Designing a minibinder against GldH

The target was the gliding motility lipoprotein GldH from Apibacter.

Target sequence: MKKIVSFFILVTFLSQCKNNYEFSEVKNINNTWLKTDTLKFNVKIKNPQEKKNINFIVRNNNEYPFMNIYFFVQIKKGDTIIQKMDTVNYNLSDVTGKWLGKGMGEVKEIYYRYKENFSFPKEGDYTISIVQGMRKDTLVGIEDFGVSIE

Starting binder: QEEKIHYSVTELALAMFAYDYAHGLLKDQPRPGEEDDDEDTIEFDPNDPETQRLFRIYEEYQAQQ

Modelled complex:
Amino acid sequence: MKKIVSFFILVTFLSQCKNNYEFSEVKNINNTWLKTDTLKFNVKIKNPQEKKNINFIVRNNNEYPFMNIYFFVQIKKGDTIIQKMDTVNYNLSDVTGKWLGKGMGEVKEIYYRYKENFSFPKEGDYTISIVQGMRKDTLVGIEDFGVSIE
Amino acid sequence: QEEKIHYSVTELALAMFAYDYAHGLLKDQPRPGEEDDDEDTIEFDPNDPETQRLFRIYEEYQAQQ
């Protein structure tokens, strides 16, 4: 009986830890990101009464030629605009060219806080769309891009 | 009854980029030792009809509330 109770408590605790990531997905860009390639993340929001943090995950390699990266970001629910397209600018390296991301070897990973305490108005399905905003038609040096929501 | 004009995300992003570029709001920062290579660099000619179309998309989108 005591072992069964301990197991149920542990399972409940692990289930609560999983709820810290309402959404998490990483897409493989594979080193070339065309300006016409829109990344789309289909997100299901279950608890809209709880404010969410929206993070971006970027994995770059040594071919990336800039210190910074621009993204154009839009959030929709069906045809309803939830977040009008905005522009964000993040640093991948410092002024000396040292990568700010972490990792062993060539690929570095960094997280950015896109939104803090964001309110999704309803439960249901949302689309978060991302387009690279650099002056390159083909942007080289990004391996993966991801979105997490907590 | 008028149909709403819907812009693709790709068209909106390109319109946003064209507008921001024309107003000096985008600044690519080359890493030390990287040369500014114009290969694959996007340029917008204000006399080009496509650039003018993109500016109209930006203005129409911003006017929507």

All structures and binding outcomes here were predicted by computation, and none were measured.

1. The binder received arginine in place of Val9, alanine in place of Leu26 and asparagine in place of Gln65. Val9, in the first helix, had rested against target Thr38 and Ser129, loop residue Leu26 against target Tyr70, and Gln65 had grazed target Lys84. The prediction marked these mutations as strongly affinity-reducing. No reliable pose emerged, perhaps because arginine crowded a site suited to a small side chain.

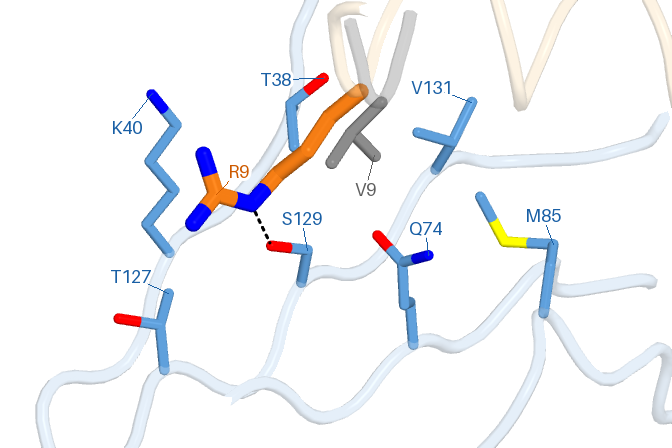
Arginine (orange) in place of Val9 (gray), with target residues including Thr38 and Ser129 in blue. The close-ups each come from a single predicted structure, whose polar contacts are dashed; a bond that most other predictions lack is treated as absent in the text.

2. This design put lysine in place of Leu14, glutamate in place of Leu26, isoleucine in place of Pro32 and leucine in place of second-helix Tyr61. The originals had met target Lys35 (faintly), Tyr70, Thr96/Gly97 and Lys84/Met85, respectively. Modelling suggested much poorer binding. Position 26 left target Tyr70 and position 61 kept only a backbone hydrogen bond, so lost packing was a plausible cause.

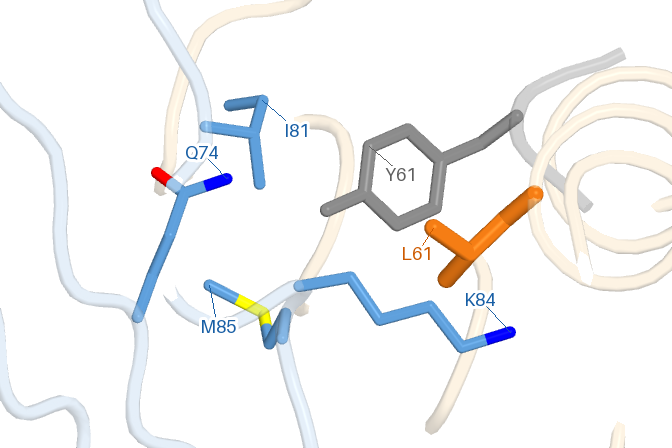
Leucine in place of Tyr61, with target Lys84 and Met85.

3. Lysine went in place of Arg31 and Glu43, and arginine in place of Ile42 and Gln62. In the binder's loop, Arg31 had hydrogen-bonded to target Gly97, Ile42 had covered target Lys35 and Arg135 through Asp137, and Glu43 had paired with target Arg135. The predicted binding outlook was negative. Arg42 formed a salt bridge with target Asp137, which apparently could not repay its reduced packing and the lost side-chain bonds at 31 and 43.

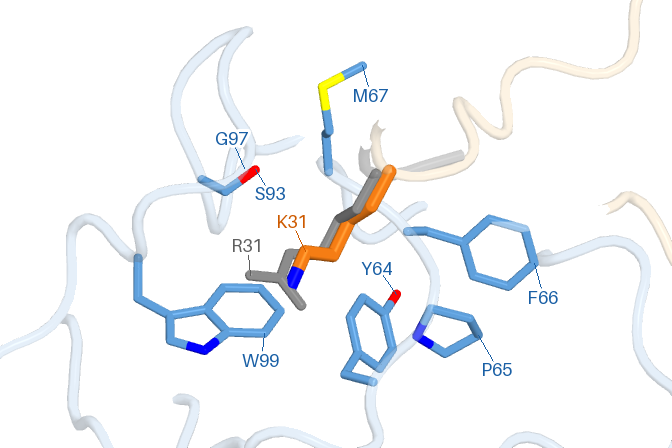
Lysine in place of Arg31, with target Gly97 and Trp99.

4. Next came tryptophan in place of Tyr21, leucine in place of Gln29, histidine in place of Gln62 and arginine in place of Gln64. Tyr21 had contacted target Arg135, Gln29 target Met67 and Asn68, and the others target Lys84. In the model, this variant seemed to bind about as strongly as the best design so far, and it was not kept. Leu29 preserved the backbone hydrogen bonds, which probably did not need glutamine's side chain.

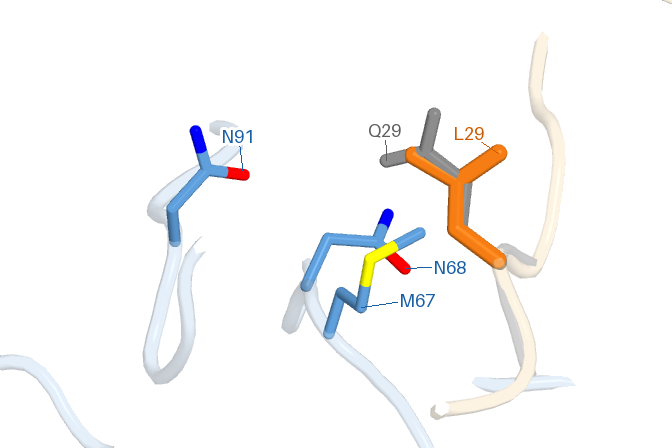
Leucine in place of Gln29, with target Met67 and Asn68.

5. Tyrosine went in place of Phe17, and aspartate in place of Glu39 and Thr41. Phe17 had lain against target Phe72 and Gly133 through Arg135, while the others met target Lys136 and Arg135. Next to the best design so far, this one was predicted to bind worse. Asp41 gained salt bridges, but Tyr17 lost target Met134 and Asp39 lost its backbone bond, possibly outweighing them.

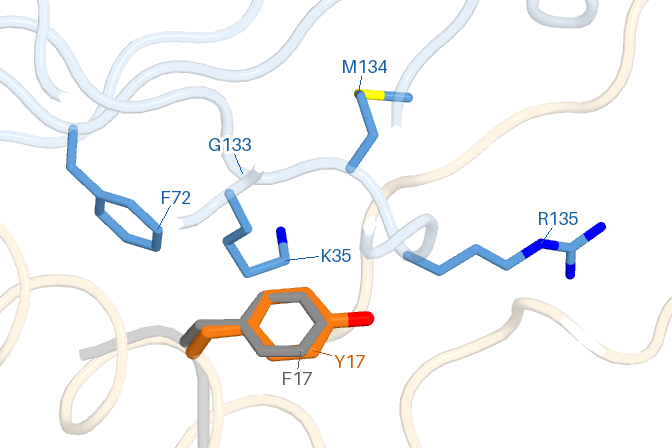
Tyrosine in place of Phe17, with target Phe72 and Met134.

6. This design had aspartate in place of Tyr21, valine in place of Arg31 and phenylalanine in place of Tyr61, replacing hydrogen-bond partners of target Arg135, Gly97 and Met85. The computed annotation was affinity-reducing. Asp21 paired with target Arg135, but the other two bonds vanished, suggesting that those polar side-chain tips mattered.

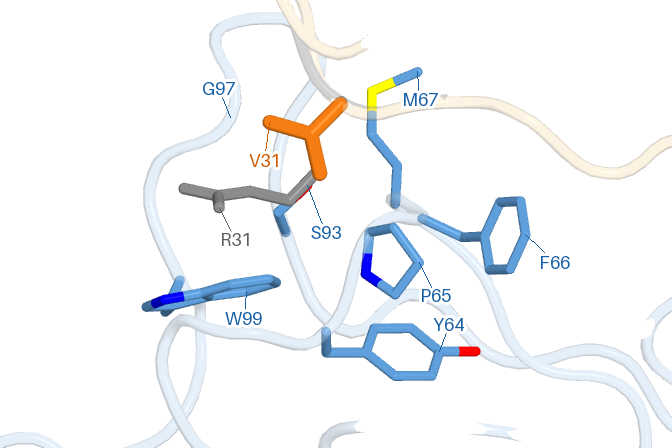
Valine in place of Arg31, with target Phe66, Gly97 and Trp99.

7. Tryptophan went in place of Gln29 and Arg31, and methionine in place of Pro30. This loop stretch had run backbone to backbone along target Pro65 through Met67. Modelling pointed to far poorer binding. No dependable pose was found, and the added bulk may have prevented that close pairing.

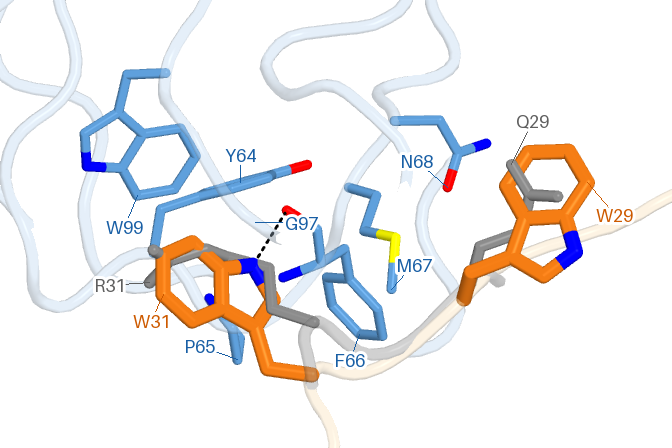
Tryptophan in place of Gln29 and Arg31, with target Pro65 through Asn68.

8. The mutations were valine in place of Ala13, lysine in place of Glu34 and isoleucine in place of Thr41. Ala13 had nestled among target Phe72, Met85 and Val131, while the others touched target Pro65 and Arg135. The modelled outlook for binding was unfavorable. Those contacts survived, but binder Thr10 lost its hydrogen bond to target Thr38, so the larger valine may have nudged the helix.

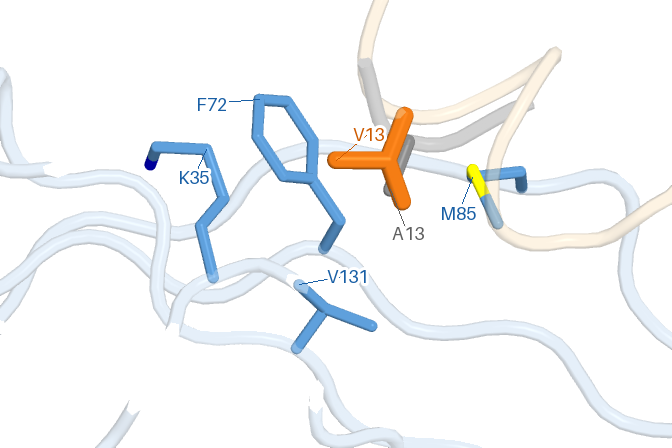
Valine in place of Ala13, with target Phe72, Met85 and Val131.

9. Glutamate went in place of Leu26, and arginine in place of Pro32 and Gln64. The originals had touched target Tyr70, Thr96/Gly97 and Lys84. In the prediction, this variant seemed to bind far less strongly than the best design so far. Of those contacts, only target Thr96 was retained. As in design 2, charged glutamate looked a poor substitute for leucine against an aromatic ring, though both designs also changed Pro32.

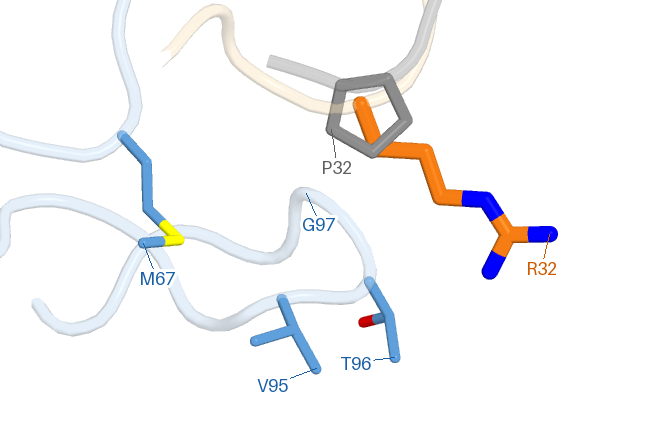
Arginine in place of Pro32, with target Thr96 and Gly97.

10. This design put glutamate in place of Thr10, threonine in place of Lys27 and aspartate in place of Thr41, which had contacted target Thr36/Thr38, Asn68/Tyr70 and Arg135. Beside the best design so far, it was expected to bind about equally well, and was not adopted. Glu10 kept the hydrogen bond to target Thr38. Asp41 added salt bridges to target Arg135 and Lys136, perhaps offset by packing lost elsewhere.

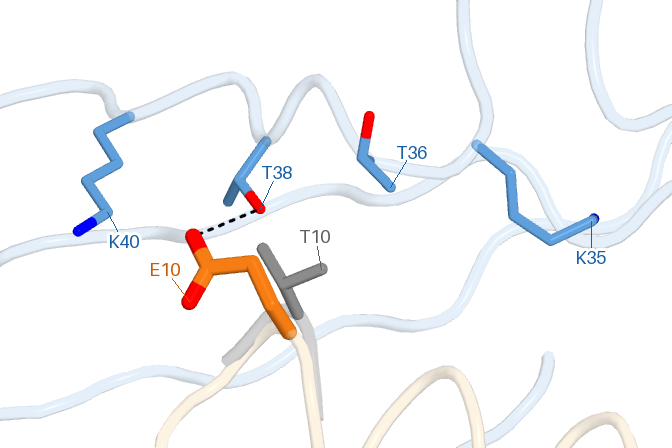
Glutamate in place of Thr10, with target Thr36 and Thr38.

11. Next were serine in place of Thr10, tryptophan in place of Gln29 and glutamate in place of Arg31. Thr10 had bonded to target Thr38, and the others had lined target Pro65 through Asn68. The set was predicted to be sharply affinity-reducing. No trustworthy pose was available to explain this, though design 7 had also altered both loop positions.

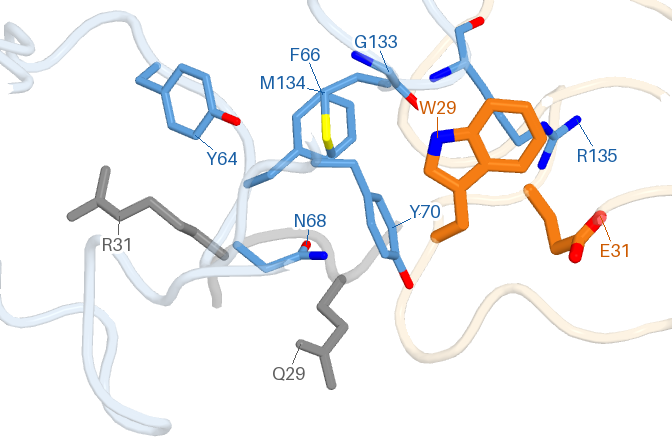
Tryptophan in place of Gln29 and glutamate in place of Arg31, overlaid on the earlier pose, with target Phe66 and Asn68.

12. Alanine went in place of Leu12, threonine in place of Arg31 and glutamate in place of Asp40. Their predecessors' partners had included target Met85, Trp99 and Asp137, respectively. The calculation suggested much weaker binding. The binder could not be placed reliably, possibly because shorter side chains at 12 and 31 offered too little packing surface.

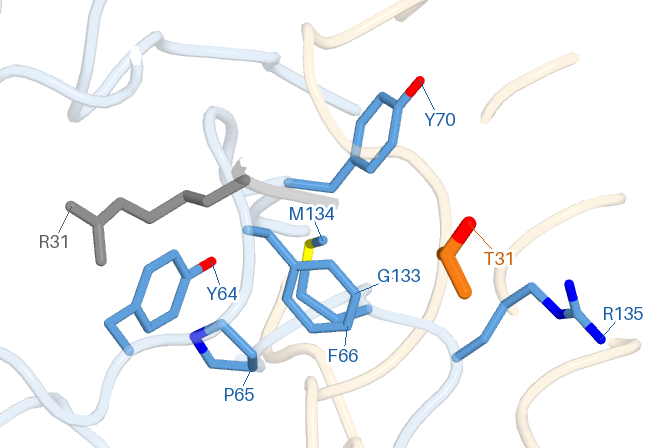
Threonine in place of Arg31, overlaid on the earlier pose, with target Pro65 and Phe66.

13. This design carried glutamate in place of Thr10, leucine in place of Phe17 and proline in place of Lys27. The originals had touched target Thr36/Thr38, Phe72 and Gly133 through Arg135, and Asn68/Tyr70, respectively. The predicted binding outlook was positive, and all three mutations were carried forward. Leu17 still met target Phe72, and Pro27 settled against target Tyr70 and Arg135. Proline restricts its backbone and may have steadied the loop, although no mutation was tested alone.

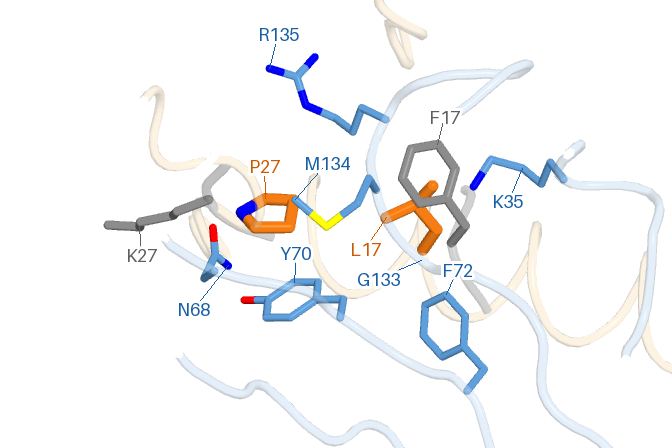
Leucine in place of Phe17 and proline in place of Lys27, with target Tyr70, Phe72 and Arg135.

14. Asparagine went in place of Glu10, valine in place of Pro27, and leucine in place of Ala13 and Tyr61. The old partners included target Thr38, Tyr70, Phe72 and Lys84, respectively. The modelled variant appeared to bind much more weakly than the best design so far. Asn10 lost its hydrogen bond, Leu13 left target Phe72 and Leu61 made no lasting contact. As in design 8, extra bulk at 13 may have displaced the helix.

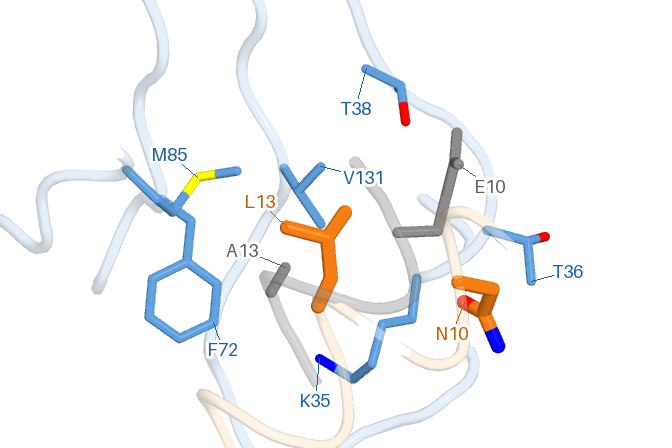
Leucine in place of Ala13 and asparagine in place of Glu10, with target Thr38 and Phe72.

15. The mutations were methionine in place of Glu10, glutamine in place of Met16, aspartate in place of Glu34 and glutamate in place of Ile42. The old partners included target Thr38, Phe72/Met85, Pro65 and Arg135 through Asp137, respectively. Against the best design so far, predicted binding was far worse. No credible pose remained. Losing the hydrogen bond at 10, or putting an acid near target Asp137, could have contributed.

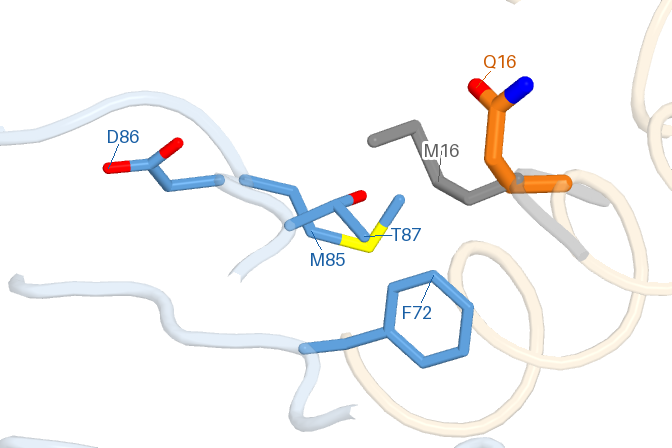
Glutamine in place of Met16, with target Phe72 and Met85.

16. This design combined glutamine in place of Met16, leucine in place of Asp20, alanine in place of Glu34 and arginine in place of Gln65. Met16 had leaned on target Phe72, Met85 and Asp86, and Glu34 on target Pro65. Asp20 had only brushed target Phe72 and Thr87, and Gln65 target Lys84. The computed annotation was affinity-enhancing, and all four were kept. Gln16 retained most of the packing and hydrogen-bonded to target Thr87 and the Asp86 backbone, while Leu20 packed against target Thr87. These contacts plausibly helped, and suggested that Gln16 alone did not explain design 15.

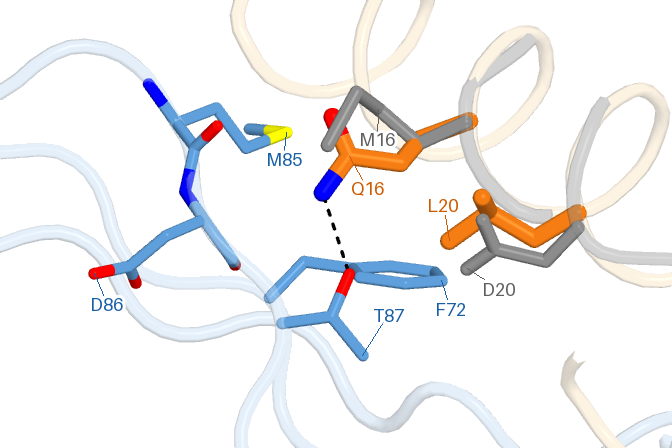
Glutamine in place of Met16 and leucine in place of Asp20, with target Asp86 and Thr87.

Design 16 was the best overall, predicted to bind far better than the start, with a confidently modelled interface. It carried Glu10, Gln16, Leu17, Leu20, Pro27, Ala34 and Arg65.

Final binder: QEEKIHYSVEELALAQLAYLYAHGLLPDQPRPGAEDDDEDTIEFDPNDPETQRLFRIYEEYQAQR

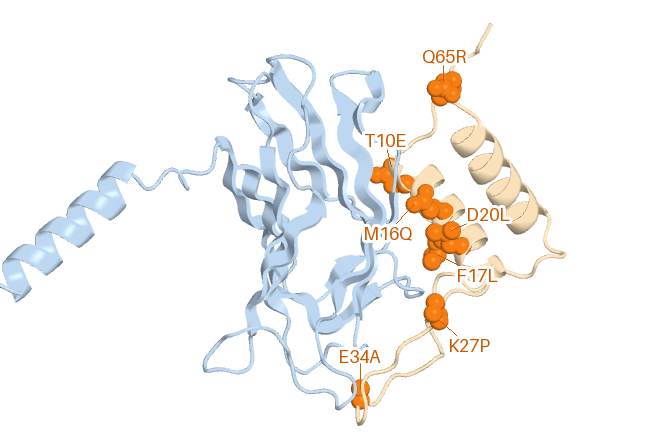
The final complex, with the target pale blue, the binder pale orange and mutated side chains as orange spheres.

Because mutations always came in groups, each preference remained an inference. On the binder's first helix, the predictions favored compact Val9, a hydrogen-bonding residue at 10 for target Thr38, and small Ala13 with hydrophobic residues at 12 and 17 over target Phe72, Met85 and Val131. Glutamine at 16 and leucine at 20 suited the edge of that patch, near target Thr87.

In the binder's loop, they favored Leu26 and Pro27 at target Tyr70, backbone pairing at 29 and 31, and Arg31 and Pro32 reaching target Gly97. Hydrophobic Ile42 and acidic Glu43 suited target Arg135, while second-helix Tyr61 offered both a ring and a hydroxyl around target Lys84 and Met85. The changes to avoid appeared to be bulk at 9 or 13, tryptophan at 29, charge at 26 or 42, and replacing Arg31 or Tyr61. Added salt bridges did not by themselves signal better predicted binding.